Researcher: The target is bacterial RNA-binding protein S4: MTITSCRIDKWLWAVRIFRTRSLAKEACTKGNVRLNATVAKASSQVKSGDKIAVKLKARSLDLVVLDVLEKRVGASSVVDYCLDVSPPKSTQTALPASRNTAIRDRGAGRPTKRDRRNIDKLRGR
The starting nanobody, numbered sequentially along its chain, is: QVQLVESGGGLVQAGDSLTLSCAASGRLALRVIYGWFRQHPGKEREFVASIESLEGDTYYADSVKGRFTISRDDVKNMVYLQMNSLKPEDTAVYYCAANQEGDDETAPSEYEYWGQGTQVTVSS

Predicted starting complex, target first:
Amino acid sequence: MTITSCRIDKWLWAVRIFRTRSLAKEACTKGNVRLNATVAKASSQVKSGDKIAVKLKARSLDLVVLDVLEKRVGASSVVDYCLDVSPPKSTQTALPASRNTAIRDRGAGRPTKRDRRNIDKLRGR
Amino acid sequence: QVQLVESGGGLVQAGDSLTLSCAASGRLALRVIYGWFRQHPGKEREFVASIESLEGDTYYADSVKGRFTISRDDVKNMVYLQMNSLKPEDTAVYYCAANQEGDDETAPSEYEYWGQGTQVTVSS
């Protein structure tokens, strides 16, 4: 069965903009995702030809939906579904240290001030 | 289809600093995890540091935390490893690697592309 639309949070995860569905949903909830210039909800439906803007920590992306899908694809297949039309990146490079890089934590425990300093993780490991 | 070229290795004294560079080229995905690994004589490659290309998340092996810093220049597609307070036990061949498909930054088997390595030697 051929689908003609899918949720934007699923699409963003499926084309590897976000590592997980939860991260894609969070970006929508924070207002960091726009669909055709309008702030998108995680459930917003995308179709071929739609324009998606994503604000990430270190950069912004401008994407065109080439096709829809609901399944995460391999990195080499992303080009069949997602066209990156972002402007050239600034020569002021995105630095990893814009977040705390000394200790990272995957967010396992209830945070205290010291617990929040663990550096092991900013991702779902 | 992806090529990685390391540079900047050499012989230094304990306590010195050294910056390794890795030039990435070819058909790179939007989301790429770049890693530095090192291999001591007679041992398996071990994880040193990683950086993720879209969000800039970094990870470090415990043995290098606070001394090494990984960074990236998006425009030049360069990955850097700044190594401070070098110790003789940091002596190894250092490899740049790229992981486009996997989720584990620390597992060498998850990295599809590897550079040829650059020797770092730290004398007392």

Modeller: All structures and changes in binding here are computed predictions, unconfirmed by measurement.

Researcher: What happens with p.Arg31Val in CDR1 and p.Asp57Thr in CDR2?

Modeller: The pair is computed to be strongly unfavorable. Binder Arg31 originally hydrogen-bonds to the backbone of target Arg16 and Ile17, while binder Asp57 forms salt bridges with target Lys57 and Arg104. The variant cannot be placed reliably, and either loss could be responsible. The starting design remains the parent sequence.

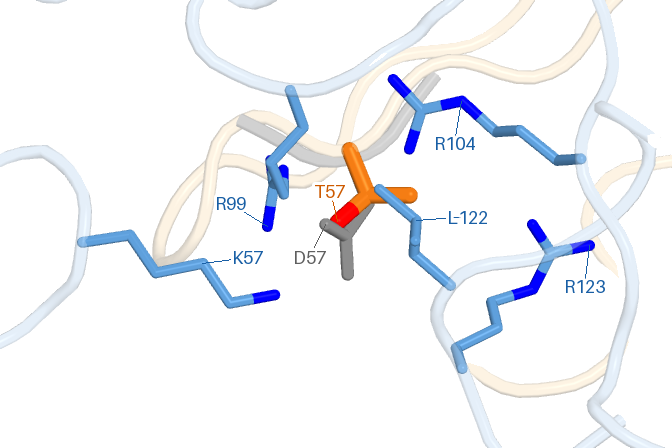
p.Asp57Thr overlaid on the parent pose near target Lys57 and Arg104, with the old side chain gray, the new one orange and target residues blue. In every panel, a dashed line is a polar contact in that particular model; a bond that most other predictions lack is treated as absent in the text.

Researcher: And p.Asp104Tyr with p.Glu112Asp, both in CDR3?

Modeller: That variant is computed to be roughly neutral, so neither is kept. Both original residues lack stable contacts, as does the new Asp112. In a shifted pose, Tyr104 rests against target Asn118 and binder Arg27 hydrogen-bonds to the backbone of target Ser76, without net benefit.

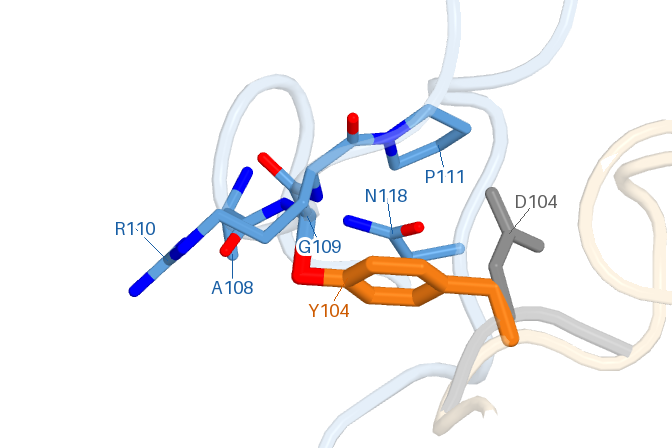
p.Asp104Tyr near target Arg110 and Asn118, with the parent overlaid on the variant pose.

Researcher: What about p.Glu55Gln and p.Tyr59Leu in CDR2?

Modeller: Together they are computed to be strongly favorable, and both enter the parent sequence. Binder Glu55 lies against target Leu56, whereas Gln55 hydrogen-bonds to the backbone of target Lys57. Binder Tyr59 only grazes the target, and Leu59 makes no lasting contact. As the pose shifts, binder Leu54 gains a backbone-to-backbone hydrogen bond with target Ala58, and binder Val75 meets target Ser90. Glutamine's amide can donate a hydrogen bond where glutamate cannot, which may help, but the two mutations are not separated.

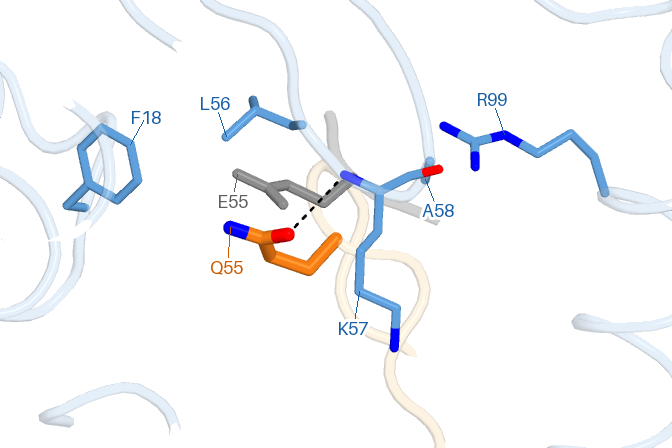
p.Glu55Gln beside target Leu56, Lys57 and Ala58.

Researcher: How does p.Leu30Tyr in CDR1 fare?

Modeller: It is computed to be strongly unfavorable and is dropped. Leu30 sits against target Asp84. Tyrosine keeps that contact, reaches target Val78 and hydrogen-bonds to the backbone of target Cys82 and Asp84. However, the pose moves and binder Val75 leaves target Ser90. The ring may gain its contacts at the expense of the overall fit.

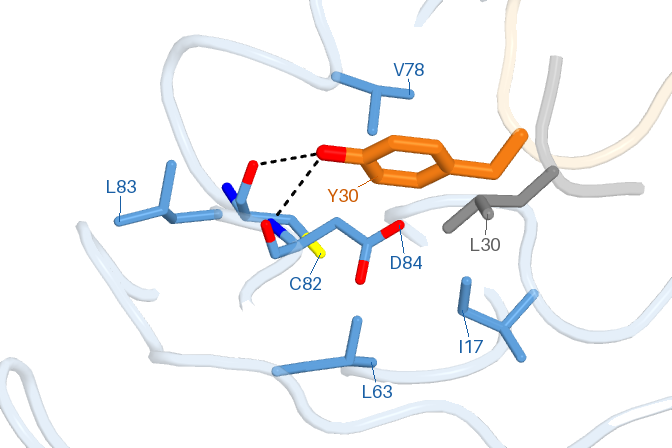
p.Leu30Tyr among target Val78, Cys82 and Asp84.

Researcher: What does p.Asp57Asn do?

Modeller: This mutation is computed to be unfavorable, so Asp57 stays. Its salt bridge with target Lys57 gives way to packing against target Arg106, and the shift costs binder Leu54 its backbone bond with target Ala58. Since asparagine is similar in size but neutral, the negative charge probably matters.

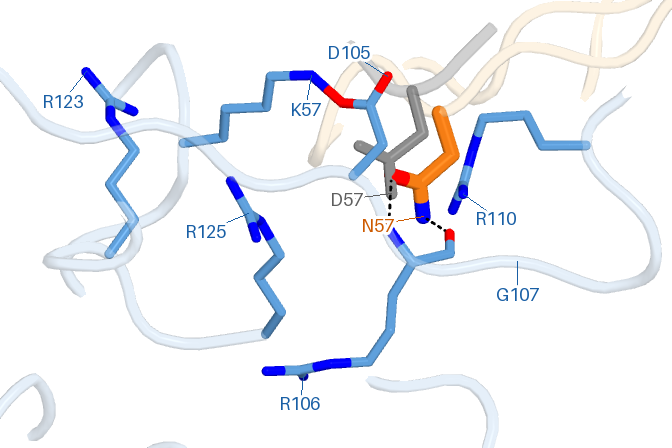
p.Asp57Asn near target Lys57 and Arg106.

Researcher: Take p.Gly56Tyr with p.Leu59Phe in CDR2.

Modeller: The combination is computed to be unfavorable and is set aside. Binder Gly56 just brushes target Ala58, while Tyr56 lies against target Arg59, Lys89 and Thr91 and hydrogen-bonds to the Lys89 backbone. Binder position 59 makes no stable contact either way. In the shifted pose, binder Leu54 loses target Leu56 and Ala58, and binder Val75 loses target Ser90. Those losses may outweigh the gains.

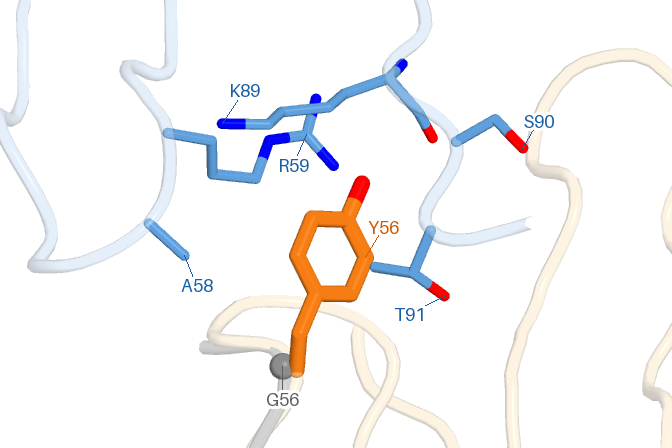
p.Gly56Tyr near target Arg59, Lys89 and Thr91, with the parent overlaid on the variant pose.

Researcher: And p.Leu59Gln in CDR2 with p.Glu101Asp in CDR3?

Modeller: These are computed to be favorable, and both join the parent sequence. Binder residue 59 still has no lasting contact. In a different pose, Asp101 retains glutamate's two hydrogen bonds, from its own backbone to target Arg16 and to the backbone of target Ala75. It gives up the Arg16 salt bridge and packing on target Gly74 and Ala75. These contacts do not explain the gain, which could come from either mutation.

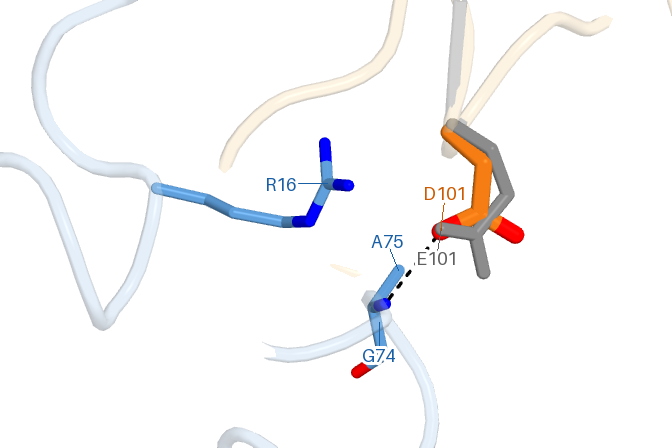
p.Glu101Asp by target Arg16, Gly74 and Ala75, with the parent overlaid on the variant pose.

Researcher: What comes of p.Ile51Phe in CDR2 with p.Asp101Tyr?

Modeller: The result is computed to be strongly unfavorable, and neither is retained. Ile51 has no stable target contact, whereas Asp101 bonds to target Arg16 and Ala75. No dependable pose emerges. Tyrosine may fit that site poorly, or phenylalanine may disturb the nanobody itself.

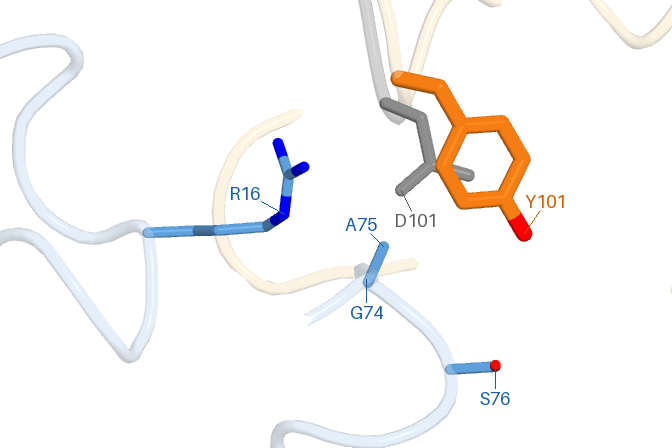
p.Asp101Tyr overlaid on the parent pose near target Arg16 and Ala75.

Researcher: What about p.Asp101Arg alone?

Modeller: Arginine there is computed to be strongly unfavorable, so aspartate stays. The backbone bond to target Arg16 survives, but the bond to target Ala75 goes, as does that between binder Gln55 and target Lys57. A long, positive side chain beside Arg16 probably pushes the binder out of position.

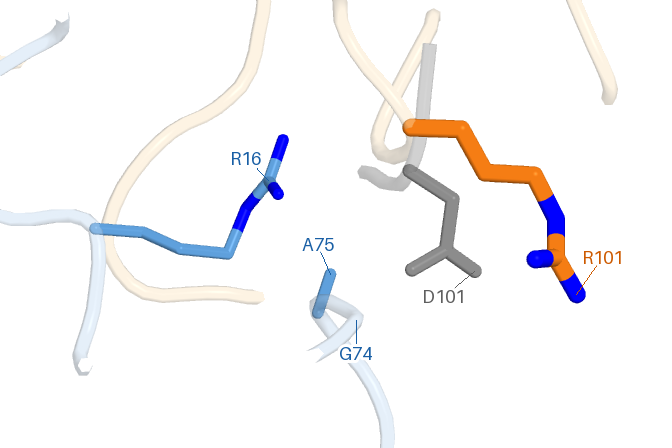
p.Asp101Arg beside target Arg16, Gly74 and Ala75.

Researcher: Consider p.Gln55Tyr with p.Thr106Met in CDR3.

Modeller: That pairing is computed to be strongly unfavorable and is discarded. Binder Gln55 packs against target Leu56 and Lys57 and bonds to the latter's backbone, while binder Thr106 has no lasting contact. The variant's placement is too uncertain to interpret. Losing the amide is a plausible cause, though methionine may contribute.

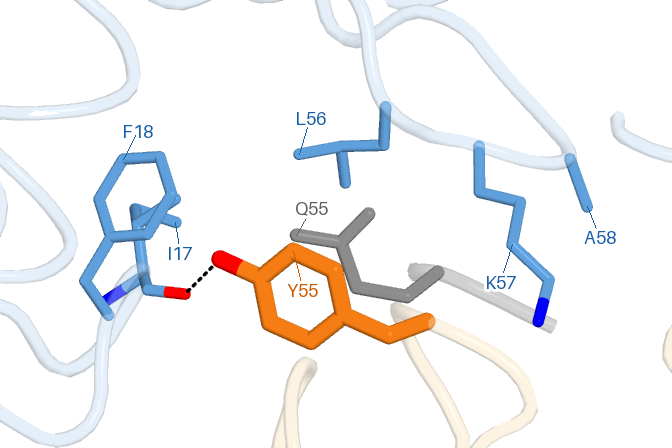
p.Gln55Tyr near target Leu56, Lys57 and Ala58.

Researcher: And p.Leu54Tyr with p.Thr58Trp, both in CDR2?

Modeller: They are computed to be strongly unfavorable, leaving the parent sequence unchanged. Binder Leu54 nestles among target Ile17, Leu56, Arg59 and Leu61, with its backbone bonded to target Ala58. Binder Thr58 has no stable contact. Two large rings may crowd the loop, but without a credible pose that remains a guess.

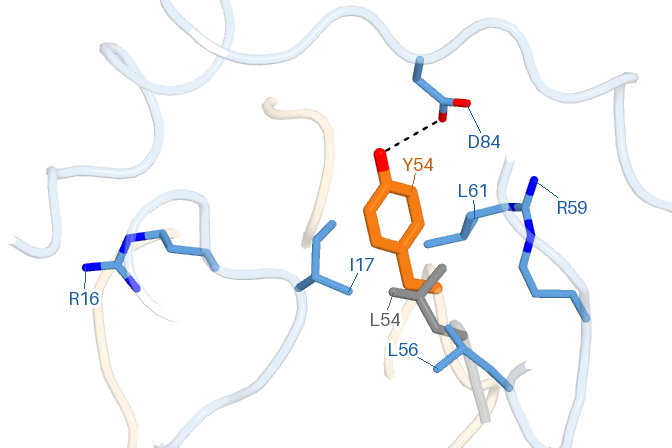
p.Leu54Tyr among target Ile17, Leu56, Arg59 and Leu61.

Researcher: How about p.Gln59Ser with p.Asp103Glu in CDR3?

Modeller: The effect is computed to be about neutral, and neither is carried forward. Binder position 59 again lacks stable contacts. Asp103 rests against target Arg19, which the longer glutamate only skims after a shift in pose. Preserving the charge may be why little changes.

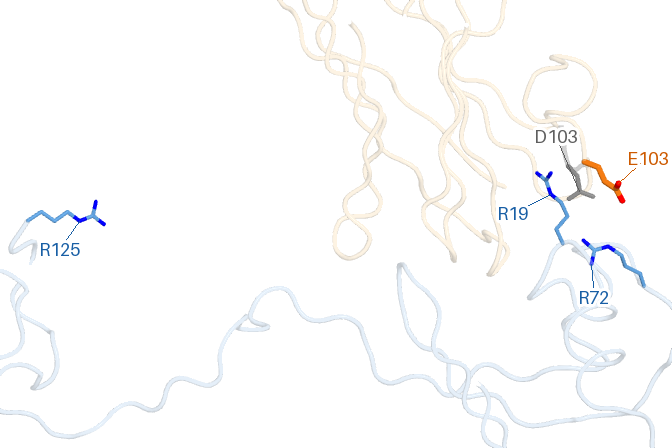
p.Asp103Glu near target Arg19 and Arg72.

Researcher: What happens with p.Arg31Thr and p.Gly56Asn?

Modeller: This variant is computed to be strongly unfavorable and is dropped. Binder Arg31 packs against target Arg16 and Arg19, despite their like charge and that of nearby target Arg72. In a different pose, Thr31 trades this packing for a hydrogen bond to the Arg16 backbone. Binder Asn56, like glycine, hardly reaches target Ala58. Arginine's packing may outweigh its repulsion, although replacing the flexible glycine could also be costly.

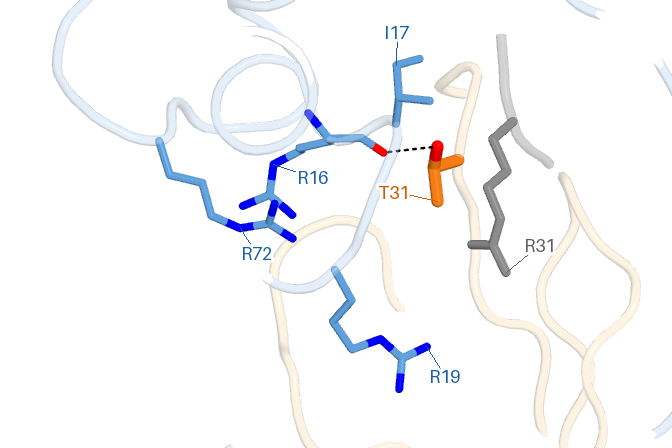
p.Arg31Thr near target Arg16, Arg19 and Arg72.

Researcher: And p.Asp104Leu with p.Ala107Gly in CDR3?

Modeller: Both together are computed to be strongly unfavorable, so the parent sequence stands. The pose shifts, but neither position has a stable target contact before or after, leaving the result unexplained. A change in loop shape or flexibility is possible.

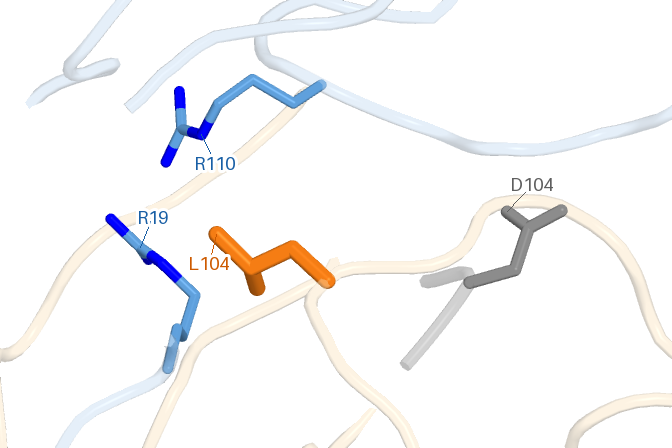
p.Asp104Leu near target Arg19 and Arg110, with the parent overlaid on the variant pose.

Researcher: What does p.Gln55Met do?

Modeller: Methionine is computed to be unfavorable, and glutamine stays. In a different pose, it still packs against target Leu56 and Lys57 but lacks the hydrogen bond to the Lys57 backbone. With the side chains so similar in length, this suggests that the amide matters.

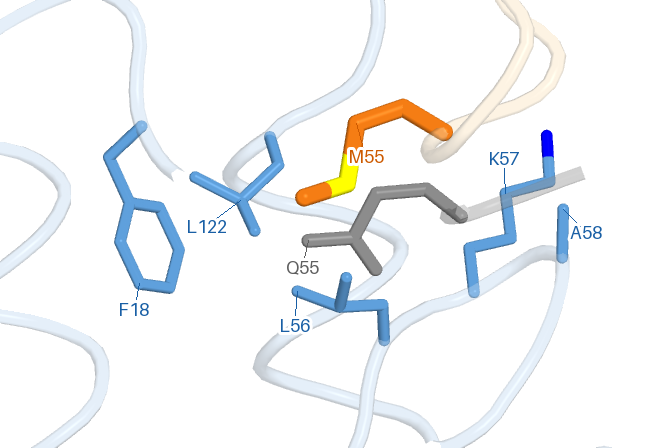
p.Gln55Met beside target Leu56 and Lys57.

Researcher: And p.Leu54Asn?

Modeller: It is computed to be favorable and enters the parent sequence. In a different pose, asparagine gives up leucine's packing against target Ile17, Arg59 and Leu61, but keeps the contact with target Leu56 and the backbone bond with target Ala58. It adds hydrogen bonds to the target's Ile17 backbone and Arg59, plus a backbone-to-backbone bond with target Lys57. This site looks hydrophobic, yet a compact amide seems to suit its available polar groups better.

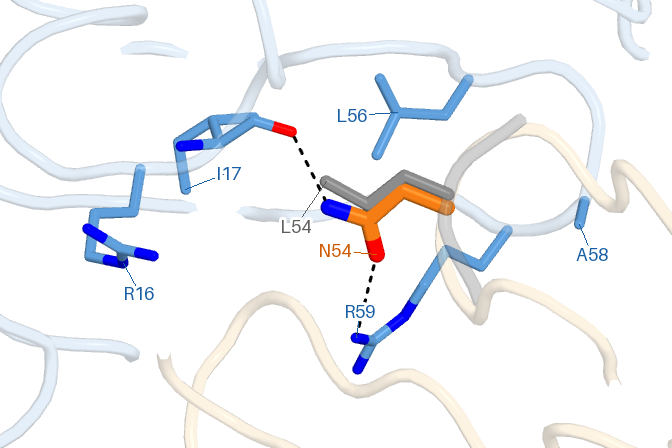
p.Leu54Asn among target Ile17, Leu56, Ala58 and Arg59, with the parent overlaid on the variant pose.

Researcher: Which design is best overall?

Modeller: The one carrying p.Leu54Asn, p.Glu55Gln, p.Tyr59Gln and p.Glu101Asp, which is computed to be far more favorable than the start and has a confidently predicted interface: QVQLVESGGGLVQAGDSLTLSCAASGRLALRVIYGWFRQHPGKEREFVASIESNQGDTQYADSVKGRFTISRDDVKNMVYLQMNSLKPEDTAVYYCAANQDGDDETAPSEYEYWGQGTQVTVSS

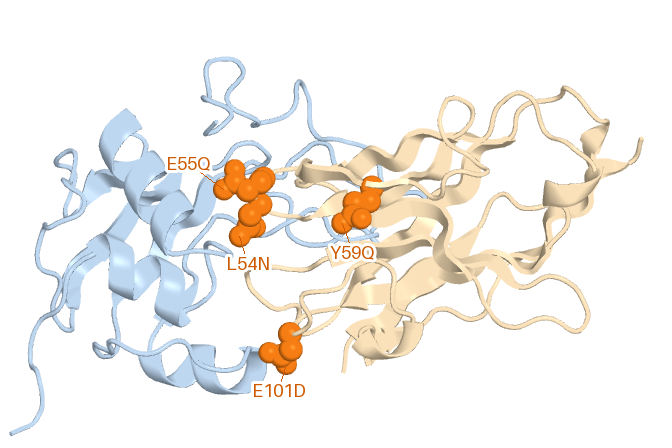
The whole final complex, with the target pale blue, the binder pale orange and side chains that differ from the start as orange spheres.

Researcher: What does this target want from a binder?

Modeller: The predictions favor hydrogen bonds to its loop backbones and acidic partners for its basic side chains. Binder Asn54 ties together target Ile17 and the stretch from Leu56 to Arg59. Binder Asp101 bonds to target Ala75 and, in the final model, forms a salt bridge with target Arg16. Binder Asp103 pairs with target Arg19, and framework Asp74 with target Arg59 and Lys89. In CDR1, Leu30 packs against target Ile17 and Asp84, and Arg31 against target Arg16 and Arg19, though Arg31 is never changed alone.

The predictions also favor keeping an amide at binder position 55 and a negative charge at 57, even though neither is among the final model's main contacts. They argue against arginine at 101, tyrosine at 30 and, less certainly because those mutations come in pairs, bulky rings at 54 to 56 or 101. Extra contacts seem to count for little when they displace the bonds already holding the loops.